Mutational analysis of a nanobody designed against a TIGR01244 family phosphatase

The target was a TIGR01244 family phosphatase from Paracoccaceae.

Target sequence: MNIRKVASDIAVSDQLGPKDLPLVRSLGYRSVVCNRPDGESGDQPLFESVQTAAELSDIATRYLPIVSGAPTPDAIDEMRILIRELPKPILLYCRSGARSAMLVEAALAGRSDQ

Starting nanobody (VHH), with both chains numbered sequentially: EVQLVESGGGVVQPGGSLRLSCVASRISVSDLDIAWYRQTPGNQRDWLATIEDDGLISYADSVKGRFTVSRDNAKNTVYLQMNSLRPEDTALYYCRDMINMYWGQGTLVTVSS

Structure prediction before any mutation:
Amino acid sequence: MNIRKVASDIAVSDQLGPKDLPLVRSLGYRSVVCNRPDGESGDQPLFESVQTAAELSDIATRYLPIVSGAPTPDAIDEMRILIRELPKPILLYCRSGARSAMLVEAALAGRSDQ
Amino acid sequence: EVQLVESGGGVVQPGGSLRLSCVASRISVSDLDIAWYRQTPGNQRDWLATIEDDGLISYADSVKGRFTVSRDNAKNTVYLQMNSLRPEDTALYYCRDMINMYWGQGTLVTVSS
């Protein structure tokens, strides 16, 4: 589990499993956003498994899958809503964290552009 | 700690080709997601392509079919092959470590007749 901060109150990581959620909570995160579509890899935990474990650890979750490539305008708009509404700090994840980082950067850049 | 060095930029005529290199140190490129970006003056850096550590490659629509990413693990290098270059491809090109969130220094590509 490789967590990196990308903005105030926002971090990204590689793939989370259900067993990671107690540690994620102990590190202070209140929300987790999954950016990895279910079924990308045979060894990938389903989002539902992560969601169930997060509920037990008092972590809000959202599923916002990003297929490889640039995030769509709709995904960027949804991420802006989530940044505004989710309990902070927020941890996003995908396979490596790269797609999550691109999504957050796009969401925050639009904020400065009106 | 991770360092990325771009090279291979230069001046080329429209329709020409260039290959950019992104050499990593202190960590294997096979453990990184490397993205290519470019920037023109006064604009944000534009994402072009990413190669993930498992070899999955994705491209921005604006360069799909003209640009190709590849990786040579023995040389610890990621390449950007740019074909059919146009004046609007003139920019400063960066590689980025998407795992550790570090930028390279950039290499300038100028496409002019």

All structures and effects on binding were computed, not measured, and reflect a model's assessment of each predicted interface.

Round 1 introduced S58N into CDR2 of the nanobody, and the variant's predicted affinity came out about even with that of the reference, the best design so far and at this point the starting one. S58 had only grazed the target loop residues S68 and G69, whereas the longer asparagine rested against both. The closer contact brought no evident benefit, and the mutation was not kept.

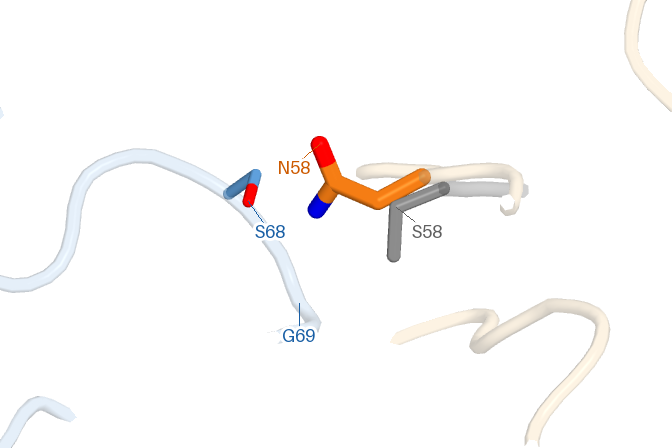
Nanobody mutation S58N near target S68 and G69, with the old side chain in gray, the new one in orange and target residues in blue. Here and below, any dashes link polar atoms that lie close in one sampled model; a bond that most other predictions lack is treated as absent in the text.

Round 2 combined E52K and L56G in CDR2, which greatly weakened predicted binding. E52 had lain against target R95 and formed a salt bridge with it, while L56 had only brushed target S68. The variant could not be placed on the target with confidence. A lysine facing an arginine would replace attraction with repulsion, a plausible cause, although removal of the leucine side chain may also have contributed.

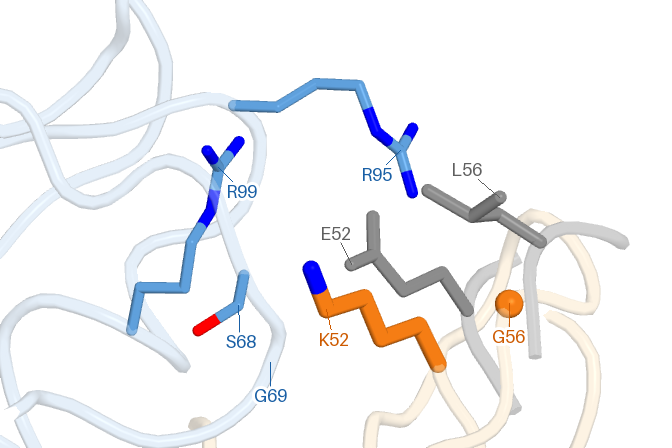
Mutations E52K and L56G with target S68, G69, R95 and R99.

In round 3, D33A in CDR1 and D53E in CDR2 appeared to leave predicted affinity lower. D33 had formed a salt bridge with target R95, a hydrogen bond to target S96 and a packing contact with target A98. Alanine kept only faint contact with the latter two. D53 had also paired with target R95, but the glutamate merely skimmed target S96. The loss of two charge pairs probably explained the decline, though the mutations' shares could not be separated.

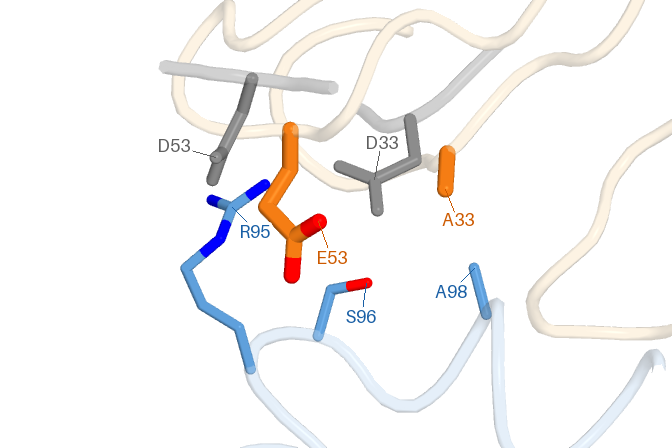
Mutations D33A and D53E with target R95, S96 and A98.

Round 4 paired E52Q with D53E, and against the reference this variant lost heavily on predicted affinity. Both original CDR2 residues had formed salt bridges with target R95, and no reliable complex emerged after their replacement. Glutamine retains the size of glutamate without its charge, while glutamate retains the charge of aspartate at greater length. Either the missing charge or the altered reach could have disturbed the acidic cluster around the arginine.

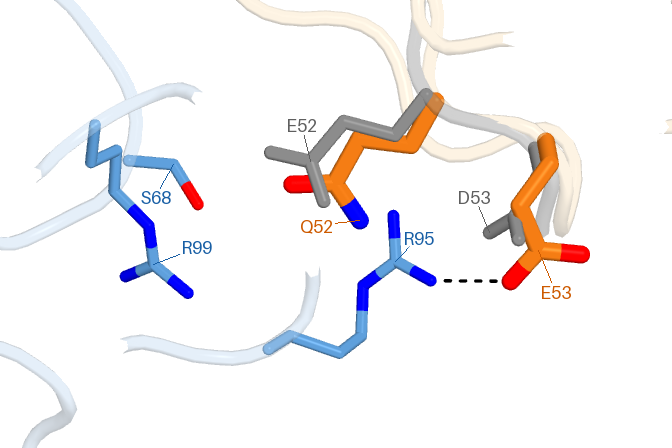
Mutations E52Q and D53E with target S68, R95 and R99.

Round 5 tested D33Y alone, and its computed affinity came out behind that of the reference. The aspartate had engaged target R95, S96 and A98, whereas the tyrosine variant had no dependable binding geometry. Together with round 3, this suggested that CDR1 position 33 suited a compact carboxylate, able both to pair with the arginine and to accept a hydrogen bond from the serine.

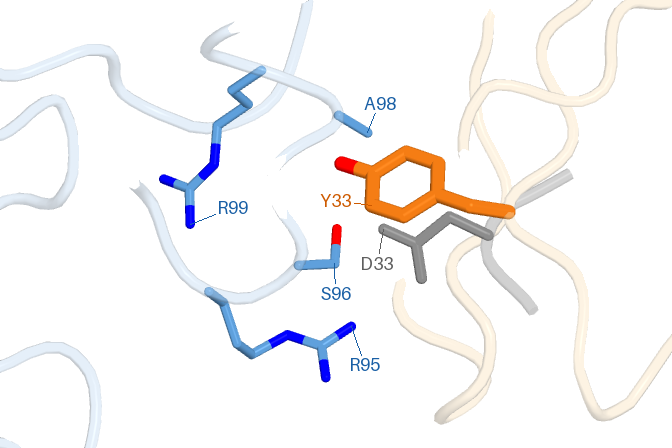
Mutation D33Y with target R95, S96, A98 and R99.

In round 6, D53E together with M101W in CDR3 left predicted binding essentially unchanged. This time E53 preserved the salt bridge to target R95. The nanobody's M101 had packed against A101 of the target helix, and tryptophan extended that contact to target M102 and E105 without a net gain. The result hinted that D53E was tolerable and that the partner mutations had mattered more in rounds 3 and 4. Neither change was retained.

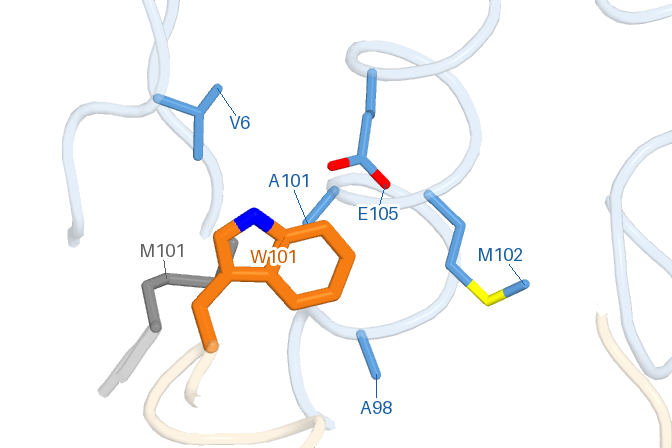
Mutation M101W with target V6, A98, A101, M102 and E105.

Round 7 introduced D53N and the CDR3 mutation R96H, which seemed to leave modelled affinity far lower. D53 had paired with target R95, and the nanobody's R96 with E105 on the target helix. The model found no convincing arrangement for the variant. Asparagine is neutral and histidine is shorter than arginine and mostly uncharged, so two separate salt bridges were probably lost together.

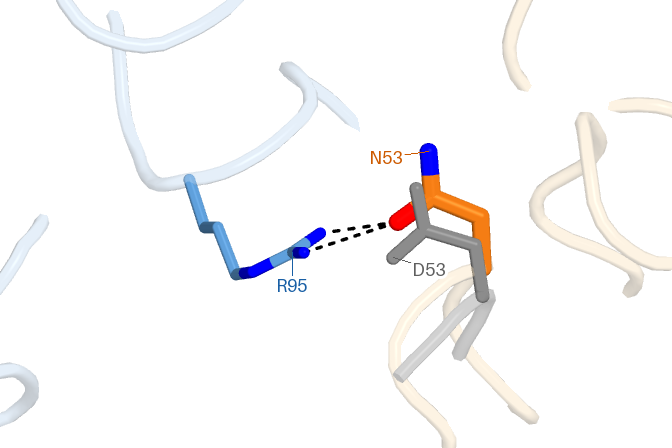
Mutation D53N with target R95.

Round 8 combined V29L in CDR1 with M101L in CDR3, and the variant won against the reference on predicted affinity. Position 29 made no persistent target contact with either side chain, and leucine at 101 packed against target A101 as methionine had. Elsewhere, D33 lost its packing on target A98, and the nanobody's D54 lost a salt bridge to target R95. These contacts did not explain the gain, which could not be assigned to either mutation. Both were carried into the new reference.

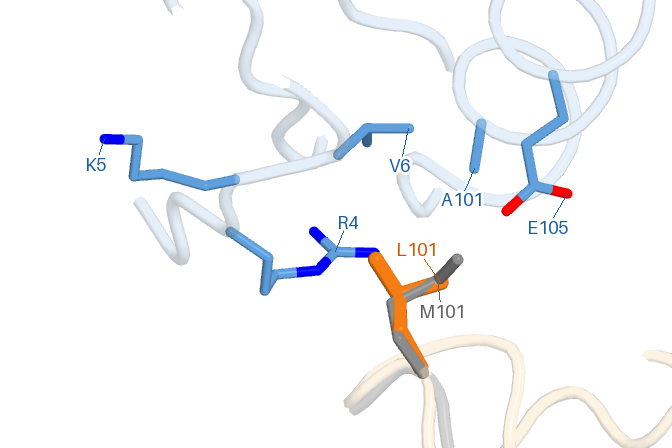
Mutation M101L with target R4, K5, V6, A101 and E105.

Round 9 tested E52N with the CDR3 mutation M98Q, and predicted affinity came out far behind that of the reference. E52 had supplied a salt bridge to target R95, and M98 had lain against A98 and M102 of the target helix. No trustworthy complex was obtained. The two neutral amides removed a charge at one site and added polarity against a hydrophobic patch at the other, and either could have been damaging.

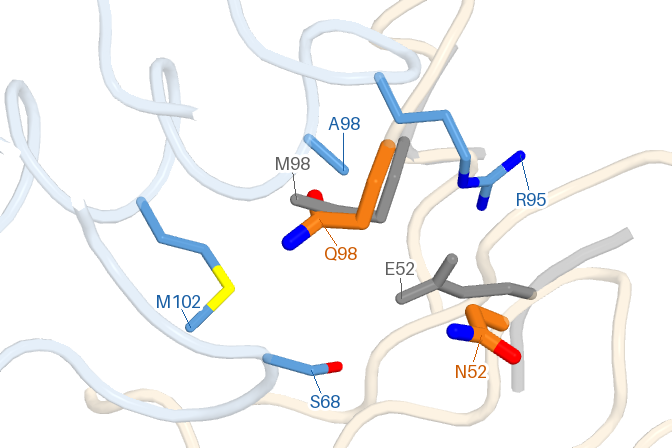
Mutations M98Q and E52N with target S68, R95, A98 and M102.

In round 10, R96M alone sharply weakened binding in the prediction. The CDR3 arginine had formed a salt bridge with target E105, and without it the nanobody's position on the target became uncertain. Methionine offers a long, flexible chain but no positive charge, so this single substitution pointed to the charge pair as an important anchor.

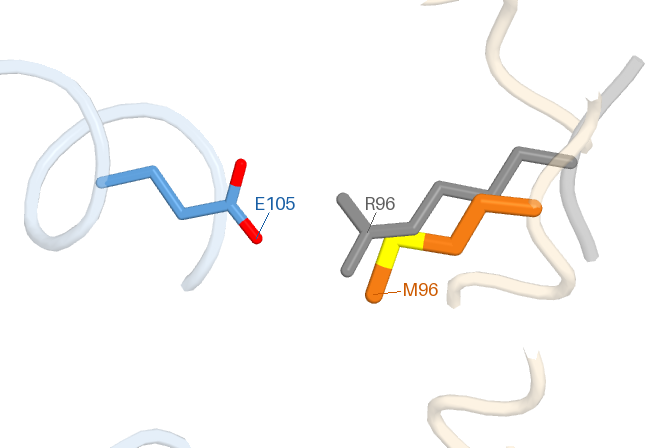
Mutation R96M with target E105.

Round 11 made two CDR3 mutations, I99Q and L101W, which appeared to lower the expected affinity. The backbone of I99 had formed a hydrogen bond with R4 in a target strand, whereas Q99 made only marginal contact with target R4 and S96. Tryptophan kept the contact with target A101 and added target V6, while D33 regained its packing on target A98 and D54 its salt bridge to target R95. The lost backbone bond may have outweighed these additions, but neither mutation was tested alone.

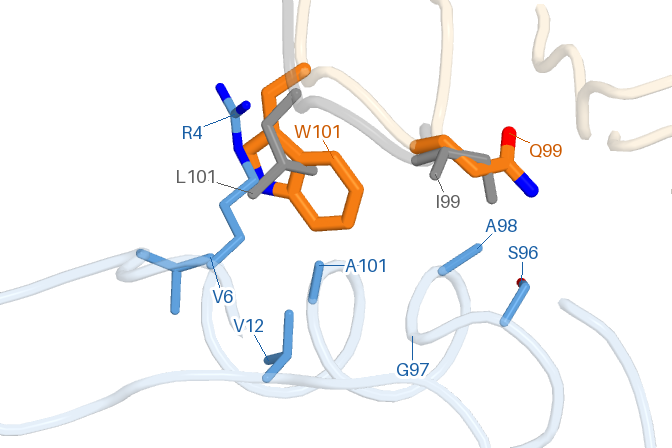
Mutations L101W and I99Q with target R4, V6, V12, S96, G97, A98 and A101.

Round 12 paired S58F with R96Q, and the variant lost to the reference by a wide margin on predicted affinity. S58 had scarcely reached target G69, while R96 had been paired with target E105. The variant yielded no credible bound structure. Given round 10, loss of the arginine's charge could have accounted for this by itself, so little could be concluded about phenylalanine at 58.

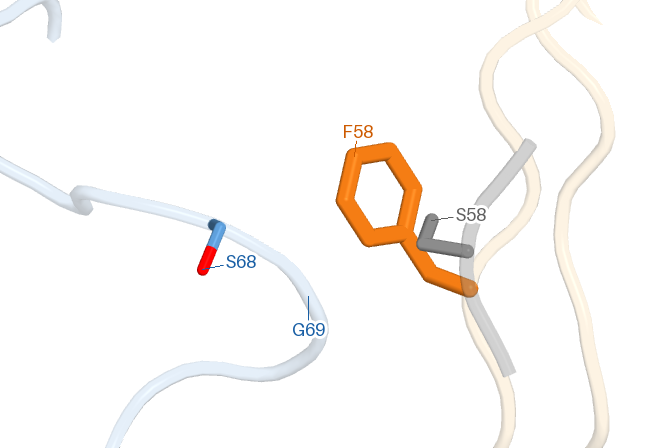
Mutation S58F with target S68 and G69.

Round 13 introduced S58Y alone, and its predicted affinity came out ahead of that of the reference. Where serine had only grazed target G69, tyrosine packed against both S68 and G69. Glycine leaves the loop backbone exposed, which can suit a flat aromatic ring. Asparagine had reached the same residues without benefit in round 1, so the broader surface of the ring may have made the difference. S58Y joined the reference.

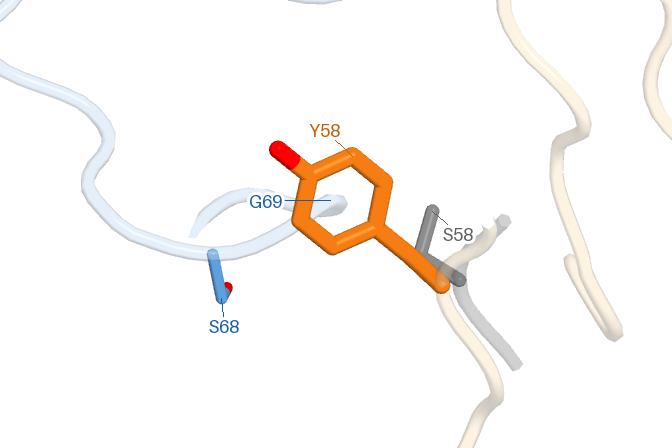
Mutation S58Y with target S68 and G69.

In round 14, M98V and I99V in CDR3 severely weakened predicted binding. M98 had covered target A98 and M102, and I99 had packed on target S96 while making its backbone hydrogen bond to target R4. The double variant could not be positioned reliably. Both sites remained hydrophobic, which suggested that side-chain length or shape also mattered at one or both.

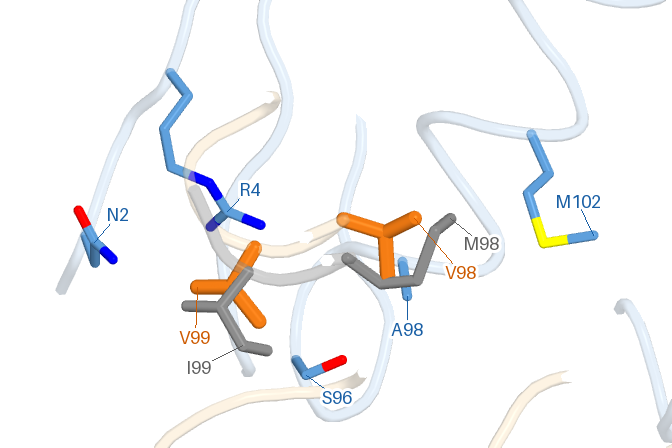
Mutations I99V and M98V with target N2, R4, S96, A98 and M102.

Round 15 tested L101A, which seemed to leave computed affinity much lower. The CDR3 leucine had rested on target A101, and truncating it left no well-defined complex. Methionine, leucine and tryptophan had all maintained that contact, so the position probably required a hydrophobic side chain large enough to reach the target helix.

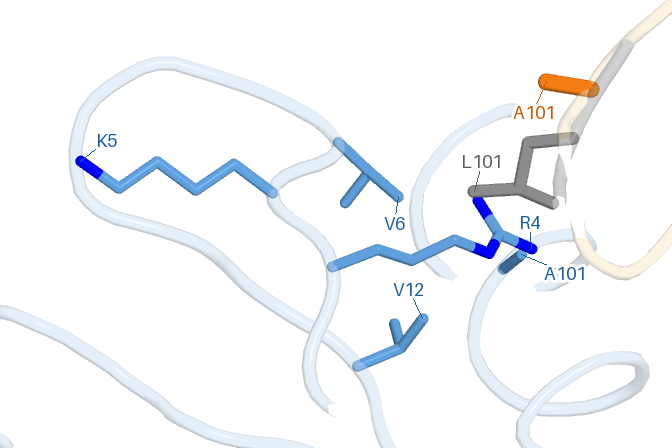
Mutation L101A with target R4, K5, V6, V12 and A101.

Round 16 repeated R96M, now in the presence of Y58, and the variant lost badly to the reference on predicted affinity. With the salt bridge to target E105 removed, the model again failed to settle on a binding mode. The added packing in CDR2 evidently could not compensate for the missing arginine.

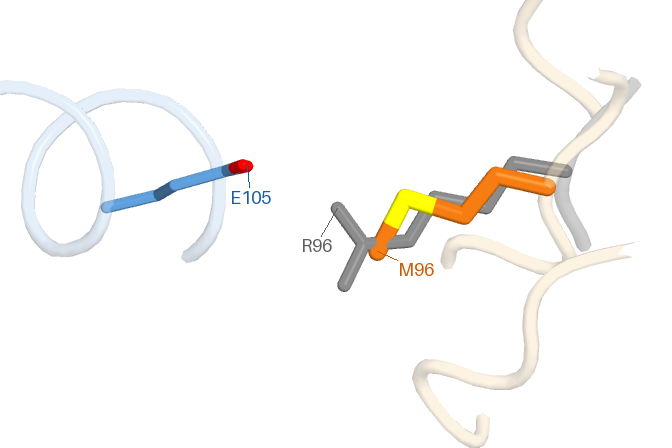
Mutation R96M with target E105.

Round 17 combined I34M in CDR1 with D54N in CDR2, and modelled affinity came out ahead of that of the reference. Neither isoleucine nor methionine at 34 held a steady target contact, and position 54 only brushed target R95 before and after. The contacts offered no explanation, and the mutations were not separated, although the charge at 54 was apparently dispensable. Both were carried forward.

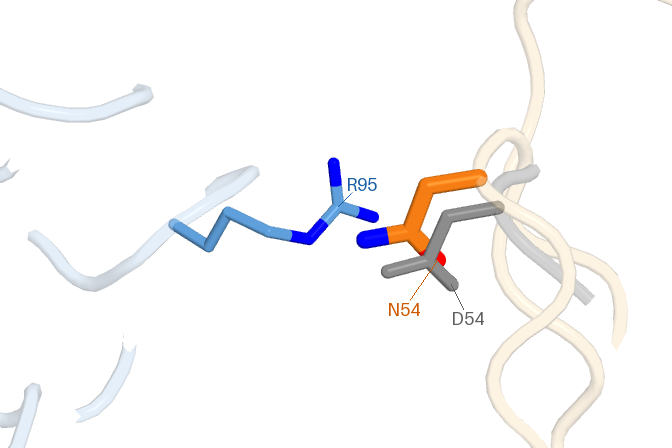
Mutation D54N with target R95.

In round 18, M98Y greatly weakened predicted binding. Tyrosine packed on target A98 and M102 as methionine had, and its backbone formed a hydrogen bond with target R4. D33 also regained contact with target A98. However, E52 no longer packed against target R95, and the nanobody's L101 lost its contact with target A101. The rigid ring may have fitted the helix only by displacing other parts of the interface.

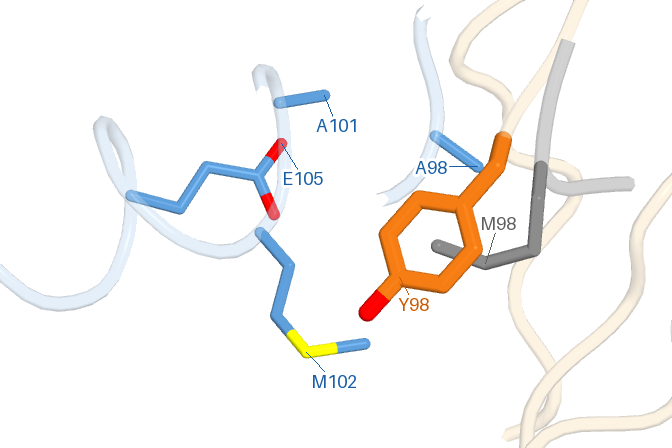
Mutation M98Y with target A98, A101, M102 and E105.

Round 19 introduced E52R and M98D, which appeared to leave predicted affinity far lower. The nanobody also adopted a different pose. Instead of pairing with target R95, position 52 formed a salt bridge with target D20 and packed on target L23, while position 98 left target A98 and M102 for target P22. A positive charge facing arginine and a carboxylate facing a hydrophobic patch would both be expected to disfavor the original site.

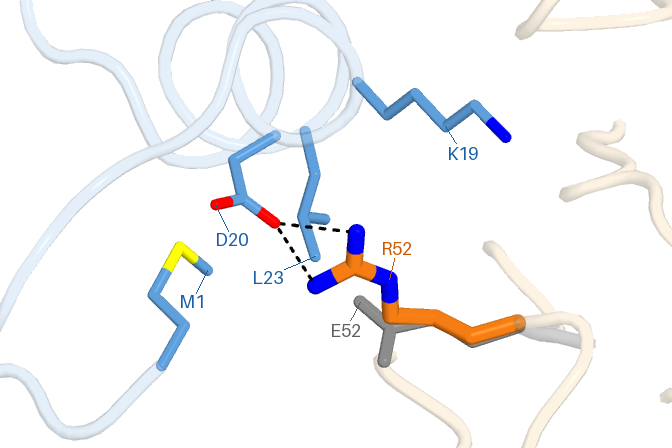
Mutation E52R, with the previous nanobody superimposed on the new pose, near target M1, K19, D20 and L23.

The best design was the reference established in round 17, carrying V29L, I34M, D54N, S58Y and M101L. Its interface was modelled with confidence, and its predicted binding was far better than that of the starting nanobody.

Final sequence: EVQLVESGGGVVQPGGSLRLSCVASRISLSDLDMAWYRQTPGNQRDWLATIEDNGLIYYADSVKGRFTVSRDNAKNTVYLQMNSLRPEDTALYYCRDMINLYWGQGTLVTVSS

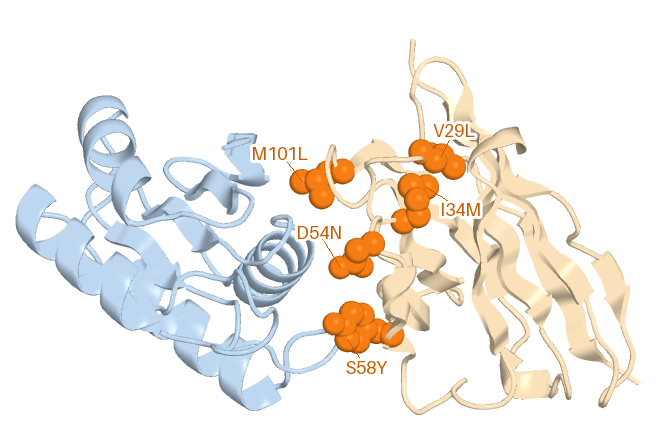
The final complex, with the target in pale blue, the nanobody in pale orange and side chains that differ from the start as orange spheres.

Overall, the predictions favored a binder that complemented two charged target residues. Target R95 was met by the nanobody's acidic D33, E52 and D53, with D33 also hydrogen-bonding to target S96. Glutamate appeared tolerable at 53, and no charge was needed at 54. Target E105 called for arginine at nanobody position 96, where every replacement tried fared far worse.

Hydrophobic fit supplied the rest. The predictions favored a flexible methionine at nanobody position 98 against target A98 and M102, leucine at 101 against target A101, and isoleucine at 99 with its backbone bonded to target R4. Tyrosine at 58 suited the target's S68–G69 loop, beside the framework residue W47, which packed on target G69, A70 and M102 and was never varied. The results argued against neutralizing or reversing the main charges, placing short, polar or aromatic residues at 98, and trimming 101 to alanine, although several of these inferences rested on paired mutations. Additional contacts alone did not reliably improve predicted binding.